# Editing a nanobody against a RelE/ParE family toxin

The target is a RelE/ParE family toxin of a type II toxin-antitoxin system.

Target sequence: MIVQLSAEAEGDLERIGDYIAKDNPRRALTFVRELREKCMDLALTPEAFPLVSRYERHGIRRCVHGPYLIFYRVAADRVLIVQVLHGAMDYAPLLFA

Starting nanobody, numbered sequentially along its chain: EVQLVESGGGLVQPGGSLRLSCAASGFTFSKYEMSWVRQAPGKGLEWVATIDQSGDITDYVDSVKGRFTISRDNAKKSLYLQMNSLRAEDTAVYYCAAELRPSPGSPSTKFYRGQGTLVTVSS

The predicted pose of the binder on its target:
């Protein structure tokens, strides 16, 4: 099973890295690498994390890393990373609109 | 040191009930959402239920809705799963799990689970 980041998720990682880099450039690099590694690890336990509450029929799951949520879908041959968003955001309109 | 210790598993007939417990230590229990996950023989980990920090918001995988109830007691640092109307397909090792900080002050979180408690549903 492979892990594929969407274009939106790649952009999210870049934006997160840029945000952290304003105050701590070294931490921006290590944190973005942690996020990527967490995404890759989802292929090991793809169904271990919750579906998004009230939107379960969409099949999107959420995995926490620090203050961020990794939103992903499990397909037959891959884990698709849909977006990586701050948990304090009103993310449902972005994911399910 | 983070510890999650599950108990309450056993052998039960279809239609029976069990109550699982999880004792937590080494972190501020009330600050984290908690989950139950399970692993059936030869299968991967499957999410079962999640409860928010206060215990007010719960969610369940469809296959257990109406039969299982997740709860927590923050004063006792304990997580519970009441399992009713058990079916053969509920046979699994059940784990108490959460995304927790590995040390105080860490901005990152890691997936933790206990050693698990076996539930066998068989005639």
């Amino acid at each position: 099973m492979i892990v594929q980041l969407s274009a939106e998720a790649e952009g999210d990682l870049e934006r997160i890295g840029d945000y952290i880099a304003k105050d701590n450039p070294r931490r921006a690099l290590t944190f973005v690498r942690e996020l990527r590694e967490k995404c890759m690890d989802l292929a090991l336990t793809p169904e271990a994390f919750p579906l998004v509450s009230r939107y379960e029929r969409h099949g999107i799951r959420r995995c926490v890393h620090g203050p961020y949520l990794i939103f992903y879908r499990v397909a037959a041959d891959r884990v698709l990373i849909v977006q990586v968003l701050h948990g304090a955001m009103d993310y449902a309109p972005l994911l399910f609109a | 040191e983070v510890q999650l210790v599950e108990s309450g598993g056993g052998l039960v007939q279809p239609g029976g009930s069990l109550r699982l417990s999880c004792a937590a230590s080494g972190f501020t229990f009330s600050k984290y959402e908690m989950s139950w996950v399970r692993q059936a023989p030869g299968k991967g980990l499957e999410w079962v239920a999640t409860i928010d920090q206060s215990g007010d918001i719960t969610d369940y995988v469809d296959s257990v809705k109406g039969r299982f109830t997740i709860s927590r007691d923050n004063a006792k640092k304990s997580l519970y799963l009441q399992m009713n109307s058990l079916r053969a397909e509920d046979t699994a090792v059940y784990y108490c799990a959460a995304e927790l900080r590995p040390s105080p002050g860490s901005p990152s979180t890691k997936f933790y689970r206990g050693q698990g408690t076996l539930v066998t549903v068989s005639s």

All structures, and all gains, losses and neutral effects, are computed rather than measured.

## Candidate 1

Editing proline 107 to tyrosine in the binder's CDR3 loop favors predicted binding. Pro107 rests against target Arg27, whereas Tyr107 only grazes target Arg27, Gly66 and Pro67. The larger ring may reach more surface, although such light contacts hardly explain the gain. This candidate becomes the incumbent.

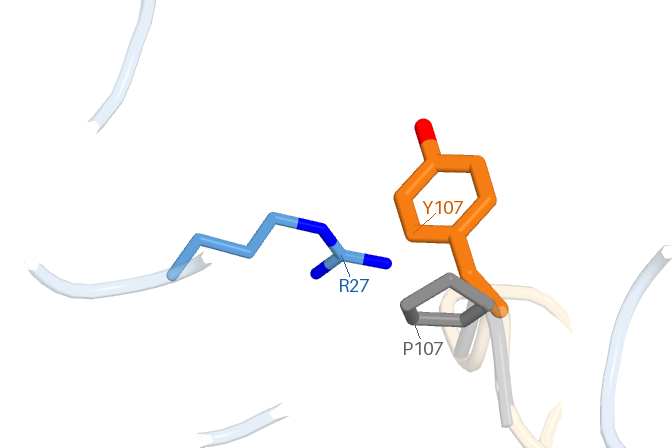
Proline 107 to tyrosine beside target Arg27, with the old side chain gray, the new one orange and the target blue. Only one of the repeated predictions is pictured each time, with dashes for its possible hydrogen bonds; the discussion ignores those that don't recur across predictions.

## Candidate 2

With isoleucine 57 to threonine and threonine 109 to lysine, predicted binding deteriorates sharply, and the incumbent stands. No reliable complex emerges. Ile57, in CDR2, has no stable target contact, but Thr109, in CDR3, hydrogen-bonds to target Lys38, His65 and Gly66. A long cation near Lys38 is therefore the likelier cause, though neither edit is isolated.

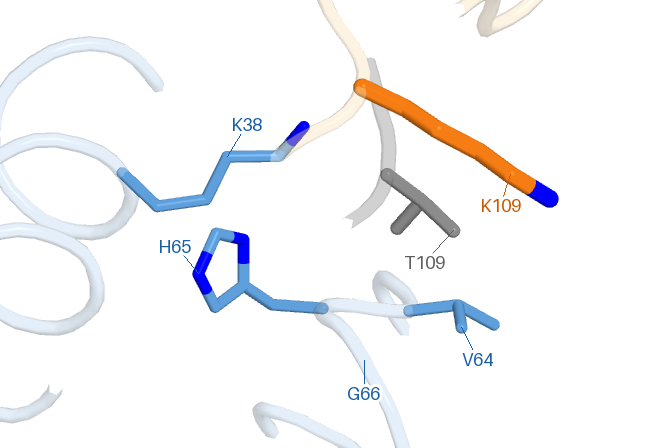
Threonine 109 to lysine, with target Lys38, Val64, His65 and Gly66.

## Candidate 3

The binder's CDR3 is modified through serine 108 to leucine and phenylalanine 111 to methionine, and its predicted affinity falls steeply. Leu108 meets target His65 but cannot keep serine's hydrogen bond to target Glu34. Met111 trades packing against target Phe49 for a brush with Ala48. Binder Thr109 also loses hydrogen bonds, suggesting a wider disturbance of the loop. Both edits are dropped.

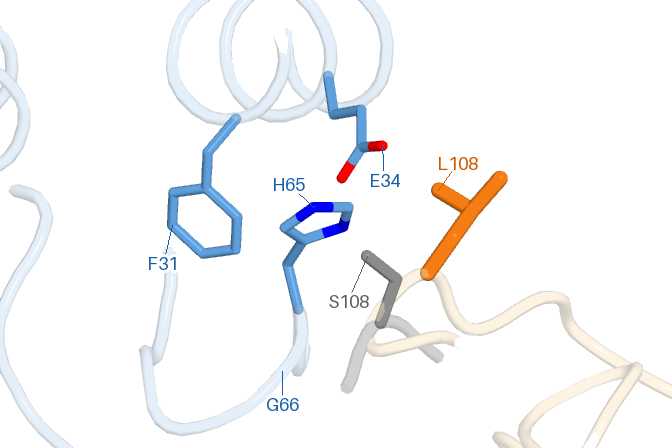
Serine 108 to leucine, with target Phe31, Glu34, His65 and Gly66.

## Candidate 4

Evaluated together, glutamine 53 to proline and phenylalanine 111 to threonine help predicted binding, and both enter the incumbent. Position 53, in CDR2, makes no lasting contact in either form. Thr111 only skims target Lys38 and Phe49, while binder Thr109 gains packing against target His65 and binder Glu99 loses its salt bridge to Lys38. The loop may settle differently, but neither edit can be credited alone.

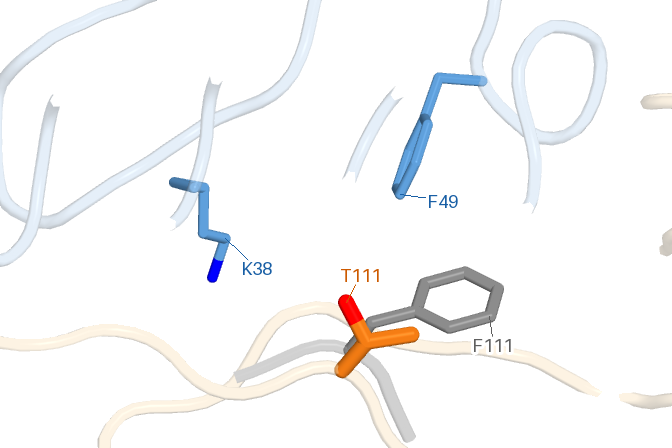
Phenylalanine 111 to threonine, with target Lys38 and Phe49.

## Candidate 5

Once glutamate 99 to methionine and threonine 109 to tryptophan are introduced, the modelled interaction weakens greatly, and both are discarded. The original CDR3 residues each lie against target Val64, whereas the candidate cannot be placed with confidence. An indole may be too bulky at 109, although the methionine could also contribute.

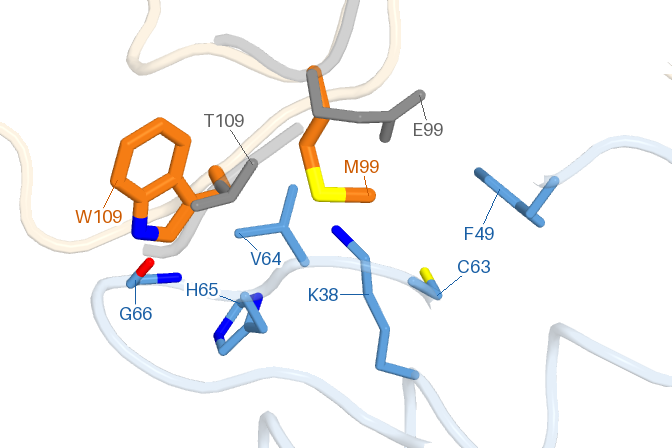
Glutamate 99 to methionine and threonine 109 to tryptophan, overlaid on the incumbent's pose, with target Lys38, Phe49, Val64 and His65.

## Candidate 6

Aspartate 59 to arginine, in CDR2, strongly disfavors predicted binding and is rejected. Both side chains contact target Ser53. Asp59 sits near the like-charged target Glu56, but reversing its charge brings a cation close to target Arg62, the salt-bridge partner of binder Glu33. The pose shifts, plausibly through this new repulsion.

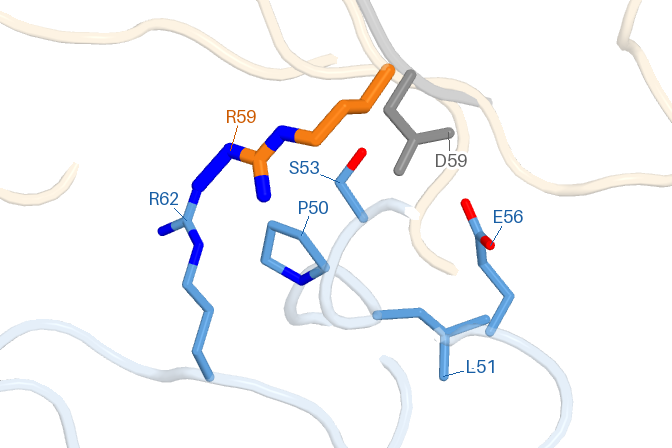
Aspartate 59 to arginine, with target Ser53, Glu56 and Arg62.

## Candidate 7

With threonine 109 to asparagine, computed binding deteriorates versus the incumbent, which remains. Asn109 keeps hydrogen bonds to target Lys38 and Gly66 but loses the backbone bond to His65 and the packing against Val64. Threonine's compact, branched shape appears to suit this target strand better.

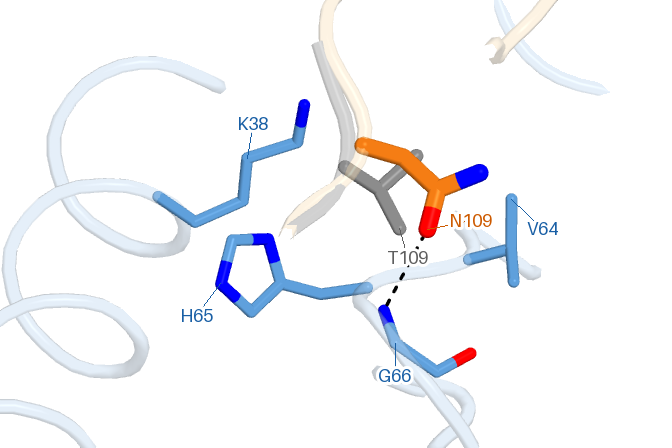
Threonine 109 to asparagine, with target Lys38, Val64, His65 and Gly66.

## Candidate 8

CDR3 is altered through arginine 101 to leucine, and expected affinity falls sharply. Arg101 leans on target Gly66, while leucine finds no stable partner. Gains elsewhere, including a salt bridge from binder Lys65 to target Glu56, evidently do not compensate, and arginine stays.

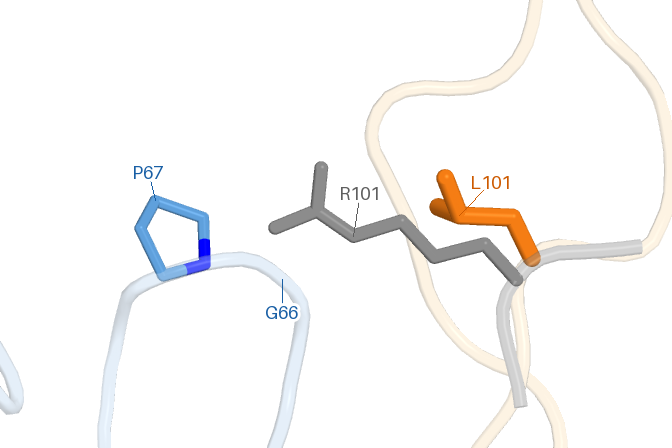
Arginine 101 to leucine, with target Gly66 and Pro67.

## Candidate 9

Threonine 111 to tryptophan neither helps nor hurts predicted binding appreciably, and is not adopted. The indole covers target Ala48 and Phe49, where threonine makes little contact. However, binder Glu99 loses its packing against Phe49, as does binder Thr109 against target His65, so gains and losses may cancel.

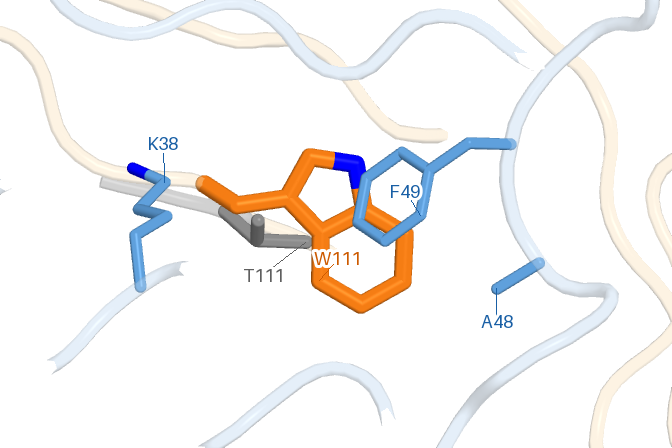
Threonine 111 to tryptophan, with target Lys38, Ala48 and Phe49.

## Candidate 10

Once glutamate 33 to aspartate and tyrosine 107 to aspartate are introduced, the predicted interaction weakens markedly, and neither is kept. Asp33, in CDR1, retains the salt bridge to target Arg62. Tyr107 by now lies against target Phe31 and Pro67, and Asp107 exchanges the latter for a salt bridge to target Arg27. Charge beside that nonpolar surface may be costly, though the edits are not separated.

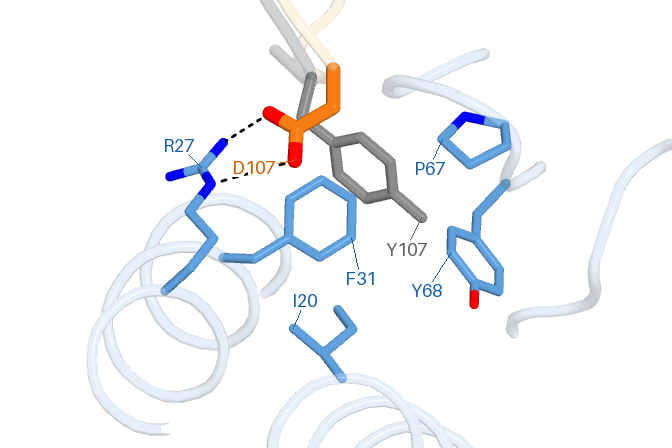
Tyrosine 107 to aspartate, with target Arg27, Phe31 and Pro67.

## Candidate 11

Isoleucine 57 to asparagine has an essentially neutral influence on predicted binding, leaving the incumbent in place. Neither side chain engages the target persistently, which probably explains the indifference to polarity here.

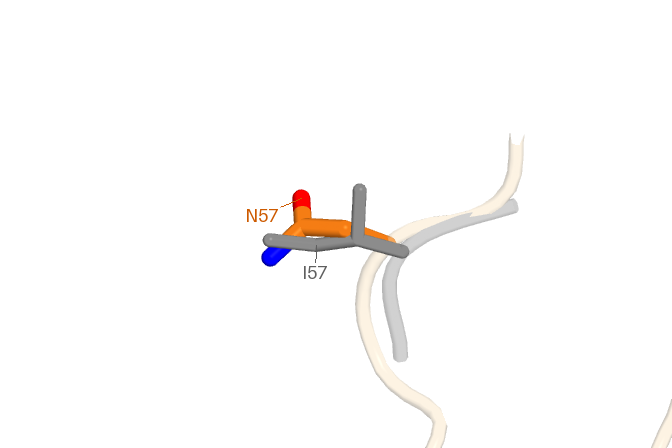
Isoleucine 57 to asparagine, with no target residue near enough to draw.

## Candidate 12

With serine 108 to arginine, modelled binding deteriorates, and serine is retained. Ser108 hydrogen-bonds to Arg27 and Glu34 on the target's helix. Arg108 forms a salt bridge with Glu34 but gives up Arg27, suggesting that a small neutral hydroxyl better serves these oppositely charged neighbors.

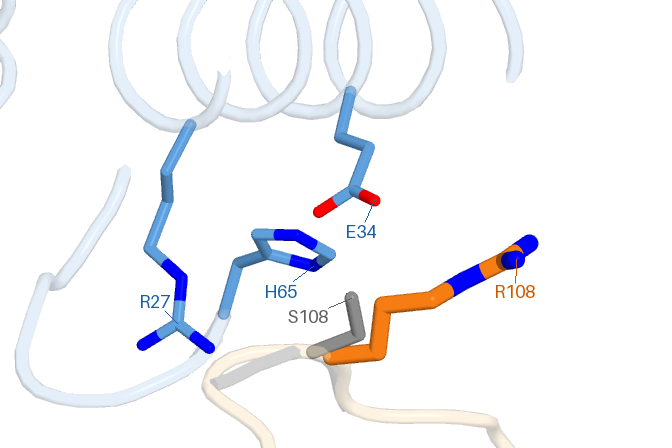
Serine 108 to arginine, with target Arg27, Glu34 and His65.

## Candidate 13

The binder is modified through arginine 101 to isoleucine, and its computed affinity falls far below the incumbent's. The contact with target Gly66 disappears, and binder Tyr107 parts from target Pro67. A branched hydrophobic residue may distort the loop here, and the edit is set aside.

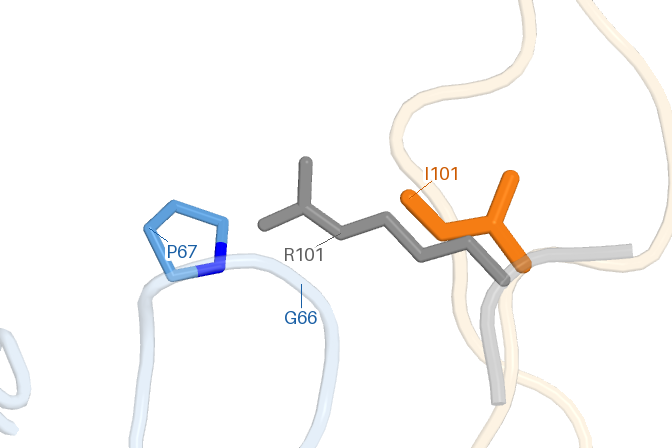
Arginine 101 to isoleucine, with target Gly66 and Pro67.

## Candidate 14

Evaluated together, glutamate 33 to tryptophan and threonine 111 to isoleucine hurt predicted binding severely, and both are dropped. The candidate has no dependable bound arrangement. Tryptophan cannot reproduce Glu33's salt bridge to target Arg62, and since position 111 tolerates both threonine and tryptophan, the edit at 33 is the stronger suspect.

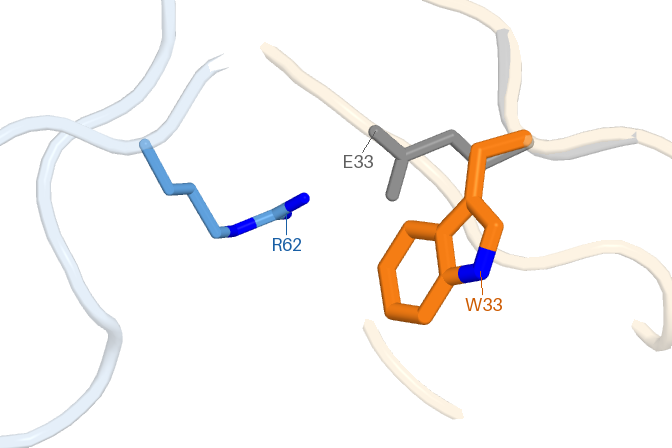
Glutamate 33 to tryptophan, overlaid on the incumbent's pose, with target Arg62.

## Candidate 15

Once arginine 101 to proline is introduced, the predicted interaction strengthens, giving a new incumbent. Proline loses the contact with target Gly66 just as leucine and isoleucine do, so that contact cannot explain their opposite outcomes. Its ring may instead hold the CDR3 backbone in a favorable shape.

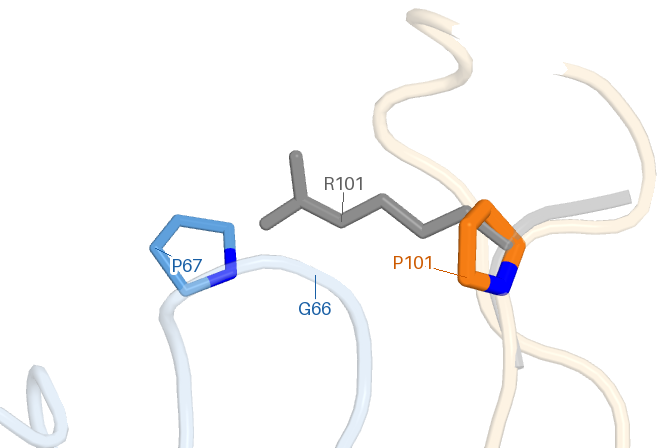
Arginine 101 to proline, with target Gly66 and Pro67.

## Candidate 16

With tyrosine 107 to leucine, predicted binding holds roughly steady, and tyrosine stays. Packing against target Phe31 and Pro67 gives way to a hydrogen bond between the backbones of Leu107 and target Gly66, apparently an even exchange.

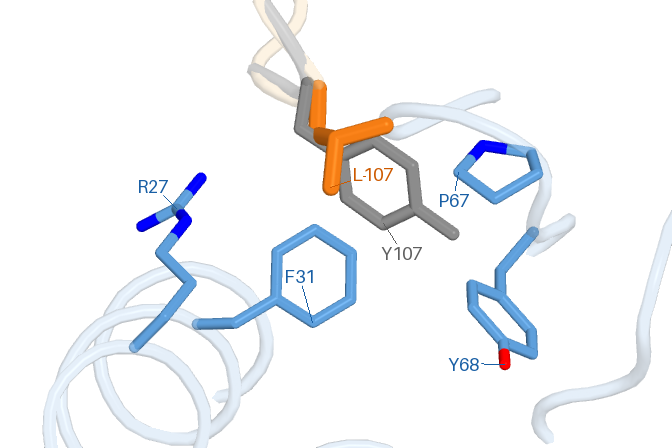
Tyrosine 107 to leucine, with target Arg27, Phe31, Pro67 and Tyr68.

## Candidate 17

The incumbent is altered through threonine 109 to methionine, and expected affinity falls steeply, so the edit is rejected. Methionine preserves the backbone hydrogen bonds and the packing against target Val64 and His65, but loses the bond to the backbone of target Gly66. This points to an important role for threonine's hydroxyl.

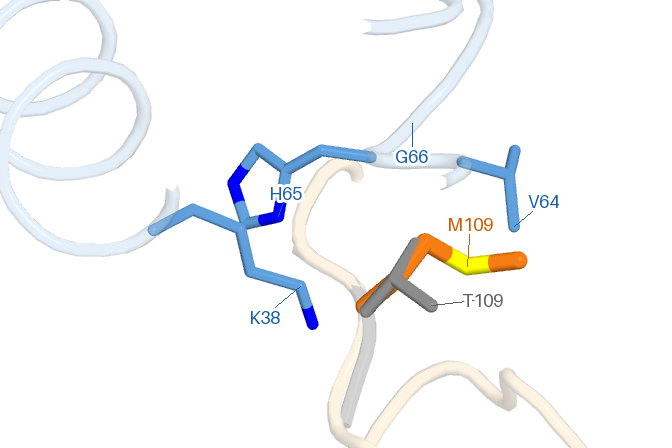
Threonine 109 to methionine, with target Lys38, Val64, His65 and Gly66.

## Candidate 18

Glutamate 33 to aspartate and aspartate 59 to glutamate jointly hurt computed binding and are not carried forward. The shorter Asp33 scarcely reaches target Arg62, and the longer Glu59 takes over the salt bridge. Binder Trp47 also loses contact with target Leu51, suggesting that the relocated bridge is an imperfect substitute.

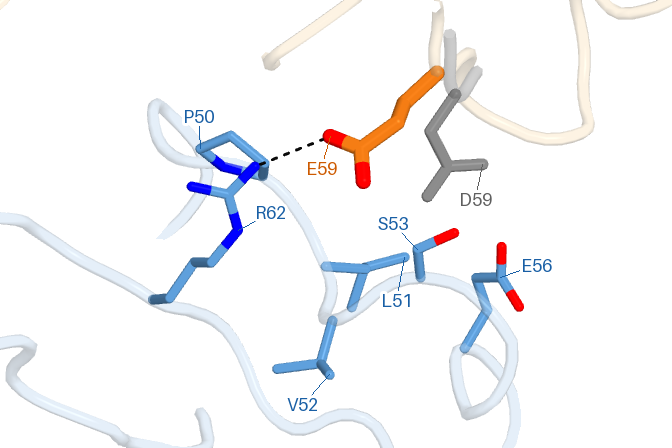
Aspartate 59 to glutamate, with target Leu51, Ser53, Glu56 and Arg62.

## Candidate 19

Tyrosine 107 to proline with threonine 109 to asparagine strongly disfavors predicted binding, and the incumbent stands. Pro107 keeps target Phe31 but loses Pro67, while Asn109 loses target Val64 and the backbone bond to Lys38. Each residue is the poorer option in an earlier single edit, so both probably contribute.

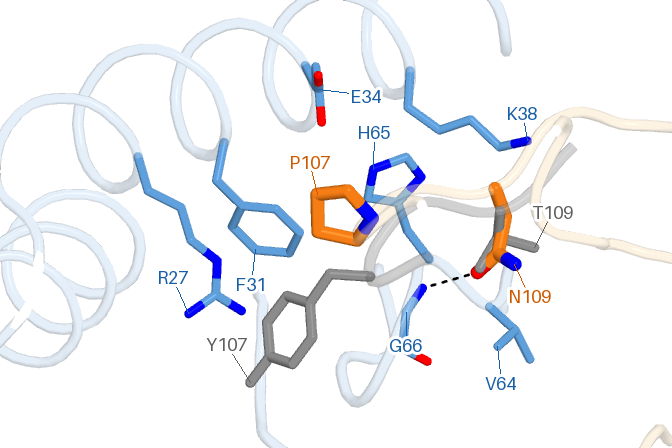
Tyrosine 107 to proline and threonine 109 to asparagine, with target Phe31, Lys38, Val64, His65 and Gly66.

## The final design and the target's preferences

Candidate 15 is the best design overall, with a confidently modelled interface and far better predicted binding than the start. It carries glutamine 53 to proline, arginine 101 to proline, proline 107 to tyrosine and phenylalanine 111 to threonine.

Final sequence: EVQLVESGGGLVQPGGSLRLSCAASGFTFSKYEMSWVRQAPGKGLEWVATIDPSGDITDYVDSVKGRFTISRDNAKKSLYLQMNSLRAEDTAVYYCAAELPPSPGSYSTKTYRGQGTLVTVSS

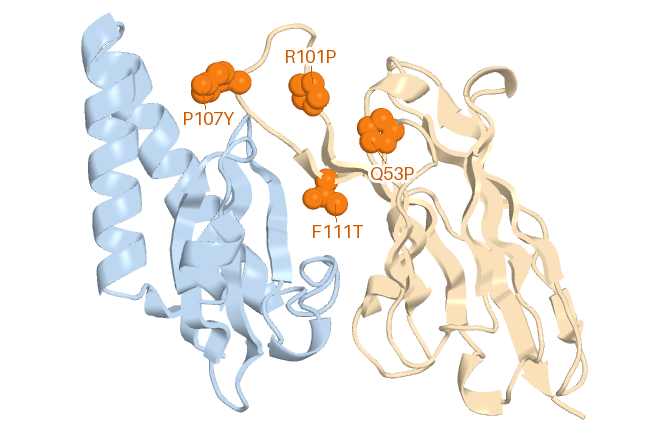
The final complex, with the target pale blue, the binder pale orange and side chains that differ from the start as orange spheres.

The predictions favor small hydroxyl residues in the binder's CDR3: Thr109 against target Lys38 and Val64 to Gly66, and Ser108 between target Arg27 and Glu34. Position 107 suits tyrosine, which covers target Phe31 and Pro67, or about equally leucine. Proline is preferred at 101, perhaps for loop shape, while 57 and 111 allow some variety.

Outside CDR3, the favored designs pair Glu33 with target Arg62 and keep Asp59 beside target Ser53. Framework Leu45 and Trp47 cover the target loop from Thr45 to Leu51, and CDR3's Glu99 meets target Phe49 and Val64, although none of these three is edited alone.

The predictions disfavor larger side chains at 108 and 109, leucine or isoleucine at 101, and arginine at 59. Replacing Glu33 or placing an acid at 107 also appears unfavorable, though that evidence comes only from paired edits.